The target was a DUF3107 family protein from an Actinomycetes bacterium.

Target sequence: MATKKSAETSRIEIRVSVTDSAREIVLESDTTRDEIIAAMNVAMNENSPLILTDHRGRQVIIPASKIGFVEITPPTERKVGFATL

Starting binder sequence: SEAARARRRALAEEVIRLYNEQGIGGLEGVSAEEFVDMLESMSRRSLERFRELTREQRRAVRRRRGSREDRELEEDYAVLEELLDEALRARQ

Folding the sequences together gives this model.
């Protein structure tokens, strides 16, 4: 029905679990949730790498065989206007 | 050919080194041989999409009129783009 907008946020957080590694890859990205889901589907269906771009413009390349899970979280960042007071 | 694959392996070694130096994961523990094998297993369409994404990001970084970091990133993408070009040529 009505969708609560997040107009105050422009960046999402992506967390990727990599098999054979205890470390997770955490990046902030300007892409959309739908674009990331589409990239995941291509990677899994075609056994091709998951390619993500962070907010600094850097590609992160994750071979399909190393993807454990992908978590997409909207940021909680607020607009600067409140901080000036 | 053997020589063409050796060239792709050398480019892959460079791409992996550059990405590991930046500290961004995904390629940690990936050998040049594994990276080339991955590229060989991809469809032509997927390789073309990978190359187009790399070209677009390289172009975007160039438009930022960037710092030294932006120029280094553009150069890293140039190496990756060359590798992807070689991989696509091998699909003849």
């Amino acid at each position: 029905m009505a969708t609560k907008k997040s107009a105050e946020t422009s960046r999402i957080e992506i967390r990727v679990s990599v098999t054979d590694s205890a470390r997770e890859i955490v990046l902030e990205s300007d892409t959309t949730r739908d674009e990331i889901i589409a990239a995941m589907n291509v990677a899994m269906n075609e056994n091709s790498p998951l390619i993500l771009t962070d907010h600094r413009g850097r590609q992160v390349i994750i071979p399909a065989s190393k993807i454990g899970f992908v978590e997409i979280t909207p940021p909680t960042e607020r607009k600067v206007g409140f901080a000036t007071l | 050919s053997e020589a063409a694959r050796a060239r792709r392996r050398a480019l892959a070694e460079e791409v992996i080194r550059l990405y590991n130096e930046q500290g961004i994961g995904g390629l940690e523990g990936v050998s040049a041989e594994e990276f080339v094998d991955m590229l060989e297993s991809m469809s032509r369409r997927s390789l073309e999409r990978f190359r187009e994404l790399t070209r677009e990001q390289r172009r975007a970084v160039r438009r930022r009129r960037g710092s030294r970091e932006d120029r280094e990133l553009e150069e890293d993408y140039a190496v990756l783009e060359e590798l992807l070009d070689e991989a696509l040529r091998a699909r003849q």

Every structure and binding effect described here was predicted by computation, and none was measured.

The first variant changed the binder's leucine 27 to phenylalanine, phenylalanine 50 to tyrosine and glutamate 69 to threonine, and predicted binding deteriorated sharply. No reliable complex emerged, leaving only the old contacts as a guide. Leu27 had rested on the target's Ile61, Phe50 on its Pro49, Ile51 and Ile61, and Glu69 had paired with its Arg56 and Arg58. Crowding the hydrophobic patch or removing the charge could each have hurt. The starting design remained the incumbent, the best so far.

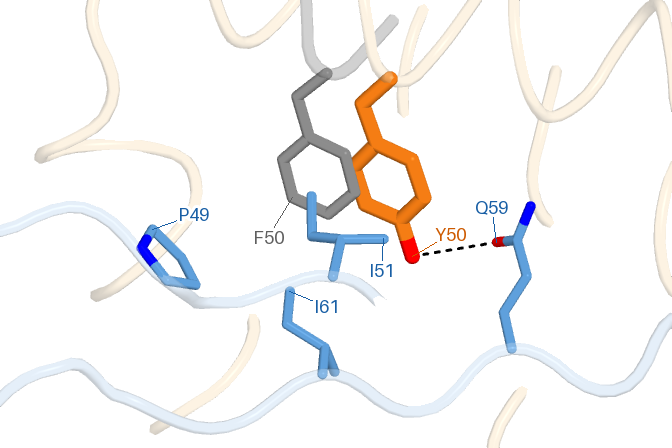
Phenylalanine 50 to tyrosine, with the old side chain gray, the new one orange, and the target's Pro49, Ile51, Gln59 and Ile61 blue. Only one of the repeated predictions is pictured each time, with dashes for its possible hydrogen bonds; the description keeps to bonds found in a majority of the models.

With leucine 27 to phenylalanine, glutamate 28 to arginine and glutamate 69 to alanine, the modelled interaction was severely undermined, and no dependable pose was found. The binder's Glu28, in a loop, had formed a salt bridge with the target's Arg23, which an arginine would be expected to repel. Ala69 could not pair with arginines either, and the bulkier Phe27 was present again, so no single cause stood out.

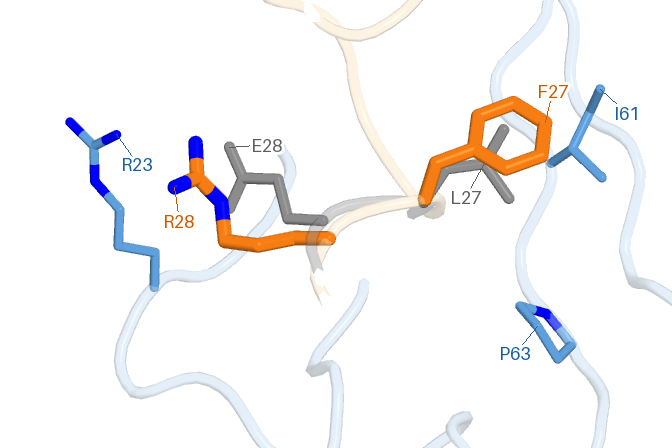
Glutamate 28 to arginine and leucine 27 to phenylalanine, with the target's Arg23, Ile61 and Pro63.

For the variant carrying tyrosine 19 to proline, phenylalanine 35 to histidine and leucine 73 to methionine, predicted binding strength shrank drastically. The binder could not be placed with confidence. Tyr19 had lain against the target's Gln59 and Ile61, Phe35 had grazed its Ile61, and Leu73 had covered its Gly57 and Arg58. Proline may have disrupted the first helix, and histidine may have unsettled the packing of the second.

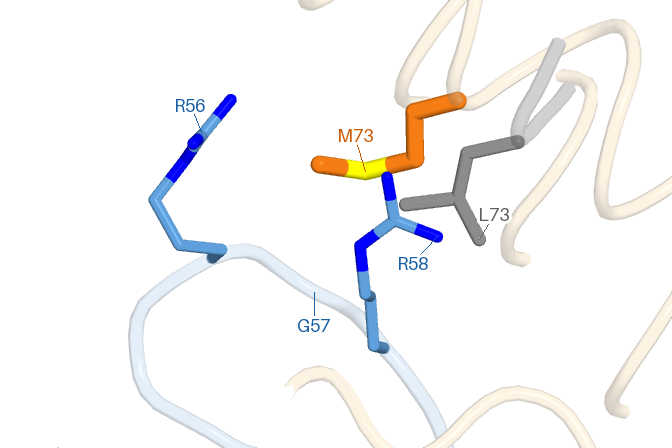
Leucine 73 to methionine, with the target's Arg56, Gly57 and Arg58.

Checked in silico, isoleucine 24 to threonine, leucine 27 to isoleucine and methionine 38 to glutamine looked like a downgrade. Ile27 still met the target's Ile61, but Thr24 exchanged packing on the target's Arg58 and Val60 for a main-chain hydrogen bond with its Gln59. Gln38, in the second helix, stayed on the target's Pro49 and bonded to its Asn47 backbone, but left its Pro63. The new polar contacts apparently did not repay the lost nonpolar ones.

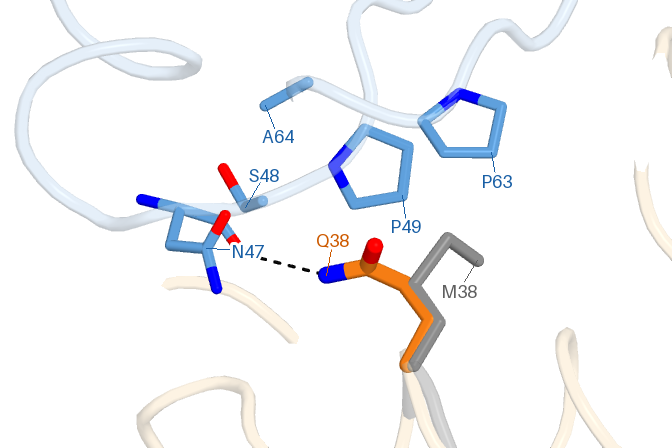
Methionine 38 to glutamine, with the target's Asn47, Ser48, Pro49 and Pro63.

After phenylalanine 50 to asparagine alone, the binder showed a large predicted loss in affinity relative to the incumbent, and no credible pose. From the third helix, the ring had spanned the target's Pro49, Ile51 and Ile61. A small amide offers little to such a greasy surface and is costly to remove from water. Because nothing else changed, this was direct evidence that the modelled complex depended on position 50.

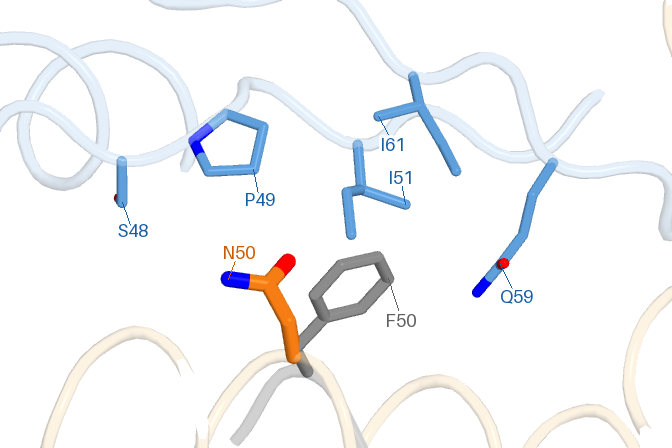
Phenylalanine 50 to asparagine, with the target's Pro49, Ile51 and Ile61.

Once leucine 53 was changed to glutamine, the predicted interaction was preserved at about the incumbent's level. Both side chains merely brushed the target's Ile51 and Gln59, with small contact shifts elsewhere. Although just a helical turn from the binder's Phe50, this position probably lay at the rim, where a polar group could stay hydrated. The substitution was not kept.

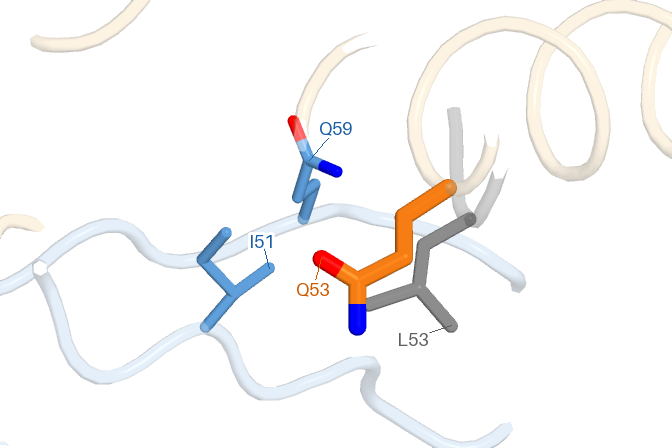
Leucine 53 to glutamine, with the target's Ile51 and Gln59.

Following tyrosine 19 to asparagine and leucine 73 to glycine, predicted binding deteriorated. Asn19 traded the ring's packing for a hydrogen bond to the backbone of the target's Ile61, while Gly73 gave up the target's Arg58 and scarcely reached its Gly57. The binder's loop at 26 to 28 gained contacts, but its Phe50 slipped off the target's Ile61. Glycine removes a side chain and also destabilizes helices, making it a plausible, though unproven, culprit.

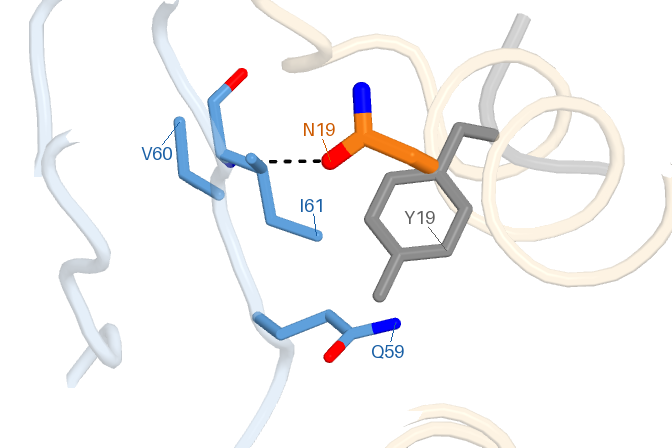
Tyrosine 19 to asparagine, with the target's Gln59, Val60 and Ile61.

Owing to threonine 54 to leucine, the computed interaction was undermined. Thr54, in the third helix, had hydrogen-bonded to the target's Gln59, whereas leucine lacked a hydroxyl and made only glancing contact. The binder's Gln57 also lost its bond to the target's Gly57 backbone. This lone substitution suggested that a small polar partner suited the glutamine's amide better than extra hydrophobic bulk did.

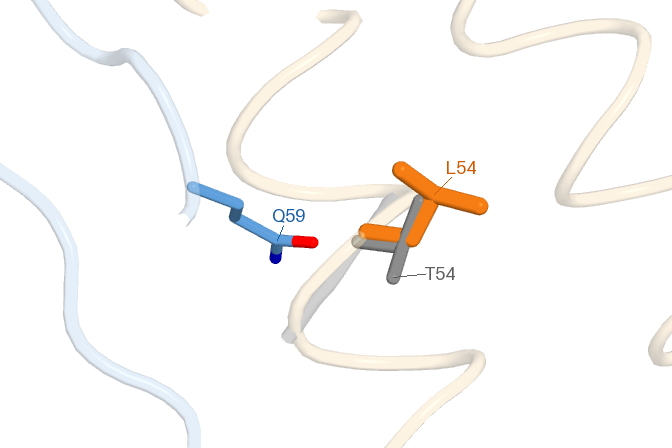
Threonine 54 to leucine, with the target's Gln59.

For the variant combining isoleucine 16 to leucine with leucine 80 to glutamine, predicted binding strength grew. Position 16 had no lasting target contact either way. In the fourth helix, Leu80 had only skimmed the target's Gln59 and Ile61, but Gln80 hydrogen-bonded to that Gln59. The binder's Tyr19 and Glu28 also gained bonds, to the target's Ile61 and Lys66 respectively, though some packing was lost. Pairing amide with amide was a plausible source of the gain, but was not tested alone. Both substitutions entered the new incumbent.

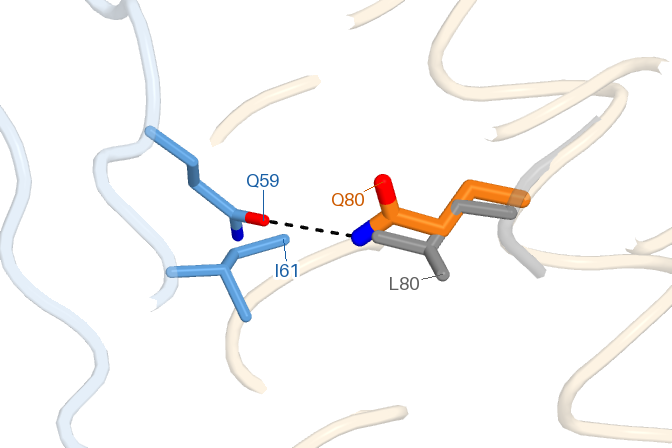
Leucine 80 to glutamine, with the target's Gln59 and Ile61.

Evaluated computationally, tyrosine 19 to phenylalanine together with glutamate 28 to alanine looked like a step down. Phe19 still leaned on the target's Ile61 but, without the hydroxyl, no longer bonded to its backbone. Ala28 lost both the salt bridge to the target's Arg23 and the main-chain bond to its Lys66. Either substitution's loss of polar contact might have been responsible.

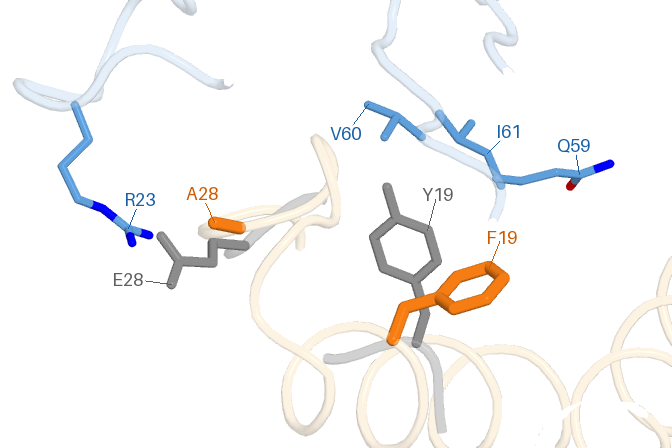
Tyrosine 19 to phenylalanine and glutamate 28 to alanine, with the target's Arg23, Gln59, Val60 and Ile61.

After tyrosine 19 to lysine, the binder showed a predicted gain in affinity over the incumbent. The contacts did not explain it: lysine gave up the tyrosine's bond and packing at the target's Ile61, lying only loosely near that residue and Gln59, and hydrogen bonds elsewhere disappeared too. Evidently the tyrosine was dispensable, which cast more suspicion on Ala28 in the previous variant. Lys19 was carried forward.

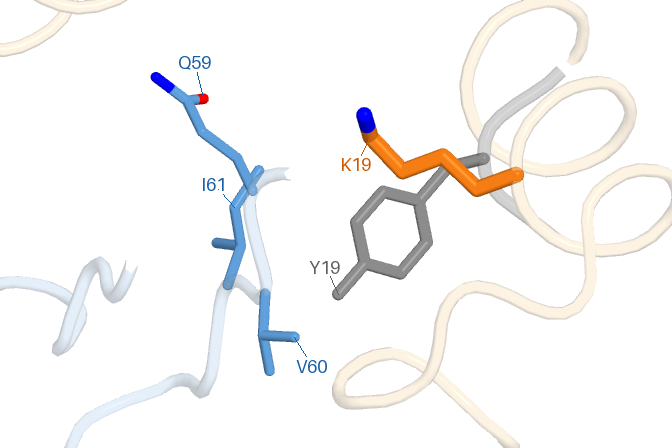
Tyrosine 19 to lysine, with the target's Gln59, Val60 and Ile61.

Once glutamine 57 was changed to tryptophan and arginine 64 to alanine, the modelled interaction was badly undermined. Gln57 had sat against the target's Thr53, and tryptophan extended that contact to the target's Ile51 and Gln59. Ala64, however, lost the arginine's hydrogen bond to the backbone of the target's Arg56. Broader contact was therefore no guarantee of improvement. The ring may have fitted awkwardly, or Arg64 may have secured this end of the third helix.

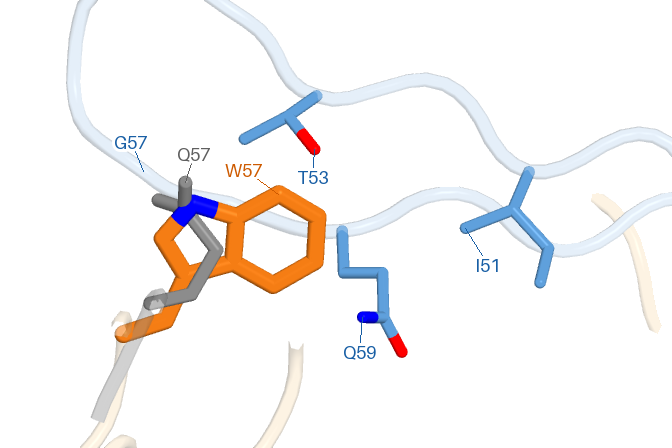
Glutamine 57 to tryptophan, with the target's Ile51, Thr53, Gly57 and Gln59.

Following glycine 25 to proline, tyrosine 77 to leucine and arginine 89 to glutamate, predicted binding improved. Where the loop glycine had made only faint contact, Pro25 settled on the target's Ile25 and Val60, adding nonpolar surface and perhaps stiffening the loop. Leu77 still packed against the target's Gln59 but lost the tyrosine's bonds to the target's Gly57 and Gln59 backbone. Position 89 stayed off the interface. The binder's Lys19 now bonded to the target's Gln59 backbone, and its Glu28 and Ser43 regained bonds to the target's Lys66 and Glu46. All three substitutions passed together into the incumbent.

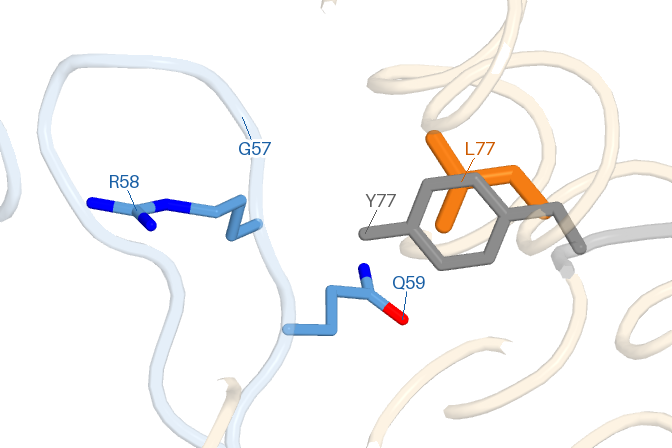
Tyrosine 77 to leucine, with the target's Gly57, Arg58 and Gln59.

With arginine 44 to glutamate and leucine 77 to tyrosine, the predicted interaction was essentially undisturbed. Position 44 made no persistent target contact. Tyr77 recovered its bonds to the backbone of the target's Gly57 and Gln59, while the binder's Lys19 lost its own bond there, suggesting alternative ways of satisfying one strand edge. The tie hinted that the preceding gain owed more to Pro25, or possibly Glu89, than to Leu77. The incumbent stayed.

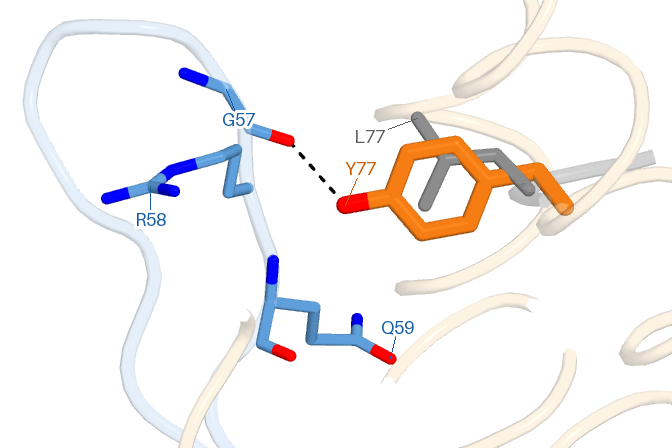
Leucine 77 to tyrosine, with the target's Gly57, Arg58 and Gln59.

For the variant with leucine 53 to threonine and leucine 73 to glutamine, predicted binding strength shrank steeply. Thr53 lost the bond that the binder's main chain had made there to the target's Gln59. Gln73 stayed on the target's Arg58 but replaced packing on its Gly57 with a hydrogen bond. The binder's Lys19, Glu28 and Ser43 lost bonds as well. Position 53 had tolerated glutamine, so polarity there seemed an unlikely cause. Threonine's branched shape may have strained the helix, or position 73 may have needed leucine's nonpolar surface.

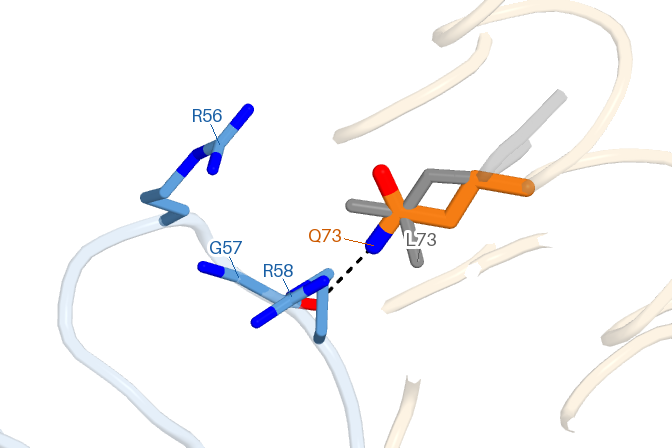
Leucine 73 to glutamine, with the target's Arg56, Gly57 and Arg58.

Checked in silico, glutamate 28 to phenylalanine, methionine 38 to lysine and arginine 64 to tyrosine looked like a major downgrade, with no trustworthy complex. The original residues had engaged the target's Lys66, its Pro49 and Pro63, and its Arg56 backbone, respectively. Lysine would have brought a charge to the prolines that methionine had covered, but disturbing widely separated contacts at once left the cause uncertain.

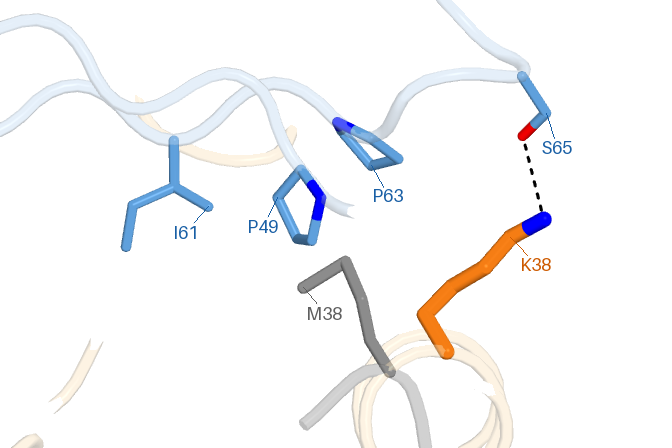
Methionine 38 to lysine, with the target's Pro49, Ile61 and Pro63.

After leucine 77 to tyrosine and alanine 78 to arginine, the binder's predicted affinity was roughly at parity with the incumbent's. Position 78 did not engage the target with either residue. Tyr77 again bonded to the backbone of the target's Gly57 and Gln59, and the binder's Lys19 again let go. This supported the reading that either leucine or tyrosine could serve at 77. Neither substitution was retained.

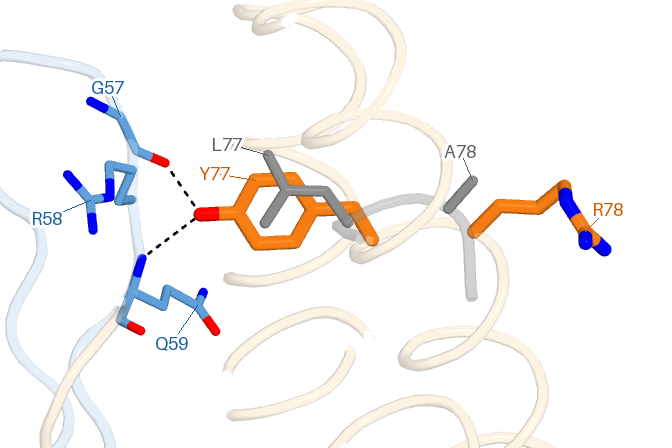
Leucine 77 to tyrosine and alanine 78 to arginine, with the target's Gly57, Arg58 and Gln59.

Once glycine 26 was changed to isoleucine and glutamate 28 to glutamine, the computed interaction was greatly weakened. Gly26 had lain lightly along the target's Ile25 and its stretch from Val60 to Pro63, whereas isoleucine grazed only that Ile25. Gln28 bonded to the target's Arg23 instead of its Lys66, and the binder's Thr54 lost its bond to the target's Gln59. A branched side chain may have pushed the loop away from the strand, although the lost charge could also have mattered.

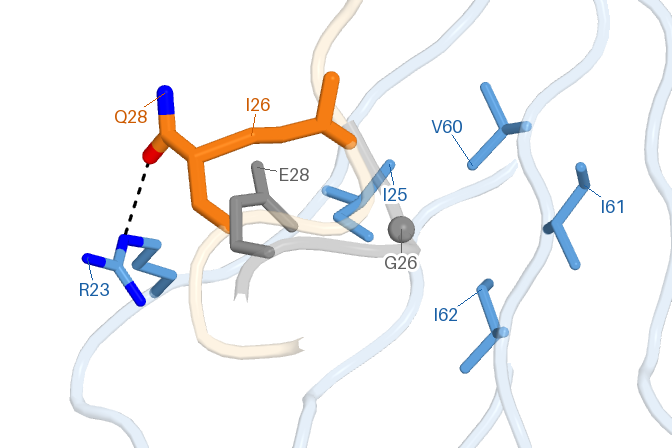
Glycine 26 to isoleucine and glutamate 28 to glutamine, with the target's Arg23, Ile25, Val60, Ile61 and Ile62.

Following isoleucine 24 to glutamine, methionine 38 to phenylalanine and phenylalanine 50 to isoleucine, predicted binding deteriorated severely, and no convincing pose remained. Ile24 had packed against the target's Arg58 and Val60, Met38 against its Pro49 and Pro63, and Phe50 against its Ile51 and Ile61. Positions 38 and 50 stayed hydrophobic, so shape may have mattered there, though the polar Gln24 could equally have been responsible.

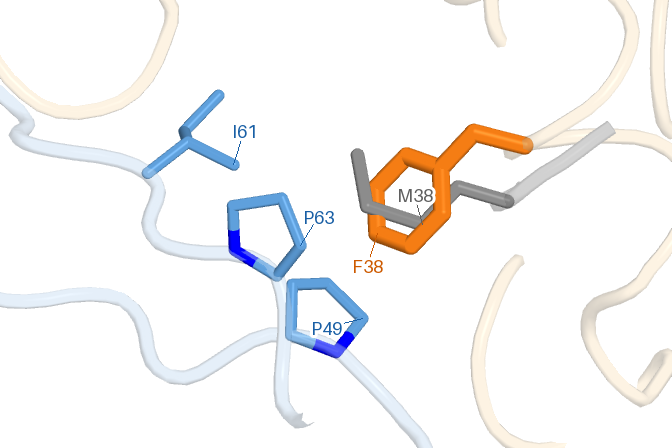
Methionine 38 to phenylalanine, with the target's Pro49, Ile61 and Pro63.

The best design overall carried isoleucine 16 to leucine, tyrosine 19 to lysine, glycine 25 to proline, tyrosine 77 to leucine, leucine 80 to glutamine and arginine 89 to glutamate. It was predicted to bind far better than the starting design, with a confidently modelled interface.

Final binder sequence: SEAARARRRALAEEVLRLKNEQGIPGLEGVSAEEFVDMLESMSRRSLERFRELTREQRRAVRRRRGSREDRELEEDLAVQEELLDEALEARQ

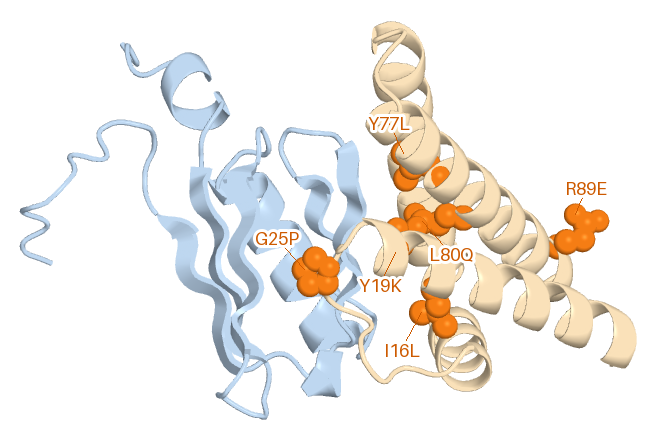
The whole final complex, with the target pale blue, the binder pale orange and the side chains that differ from the start as orange spheres.

The predictions favored a binder that covered the target's exposed hydrophobic residues. The binder's Phe50, on the target's Ile51 and Ile61, had the clearest support. Its Ile24, Pro25, Leu27 and Met38 extended that cover over the target's Ile25, Val60, Ile61, Pro49 and Pro63, and its Leu73 lay over the target's Gly57 and Arg58, though these were only tested in combinations.

Around the target's Gln59, the predictions favored polar partners: a small hydroxyl at binder position 54, glutamine at 80 and lysine at 19, with leucine or tyrosine packing alongside at 77. They also leaned toward keeping the binder's Gly26 small, its Glu28 acidic and its Arg64 within reach of the target's Arg56 backbone. The changes to avoid were a small polar residue at 50, hydrophobic bulk at 54 and, more tentatively, enlarging the loop glycine or trading established nonpolar packing for extra hydrogen bonds.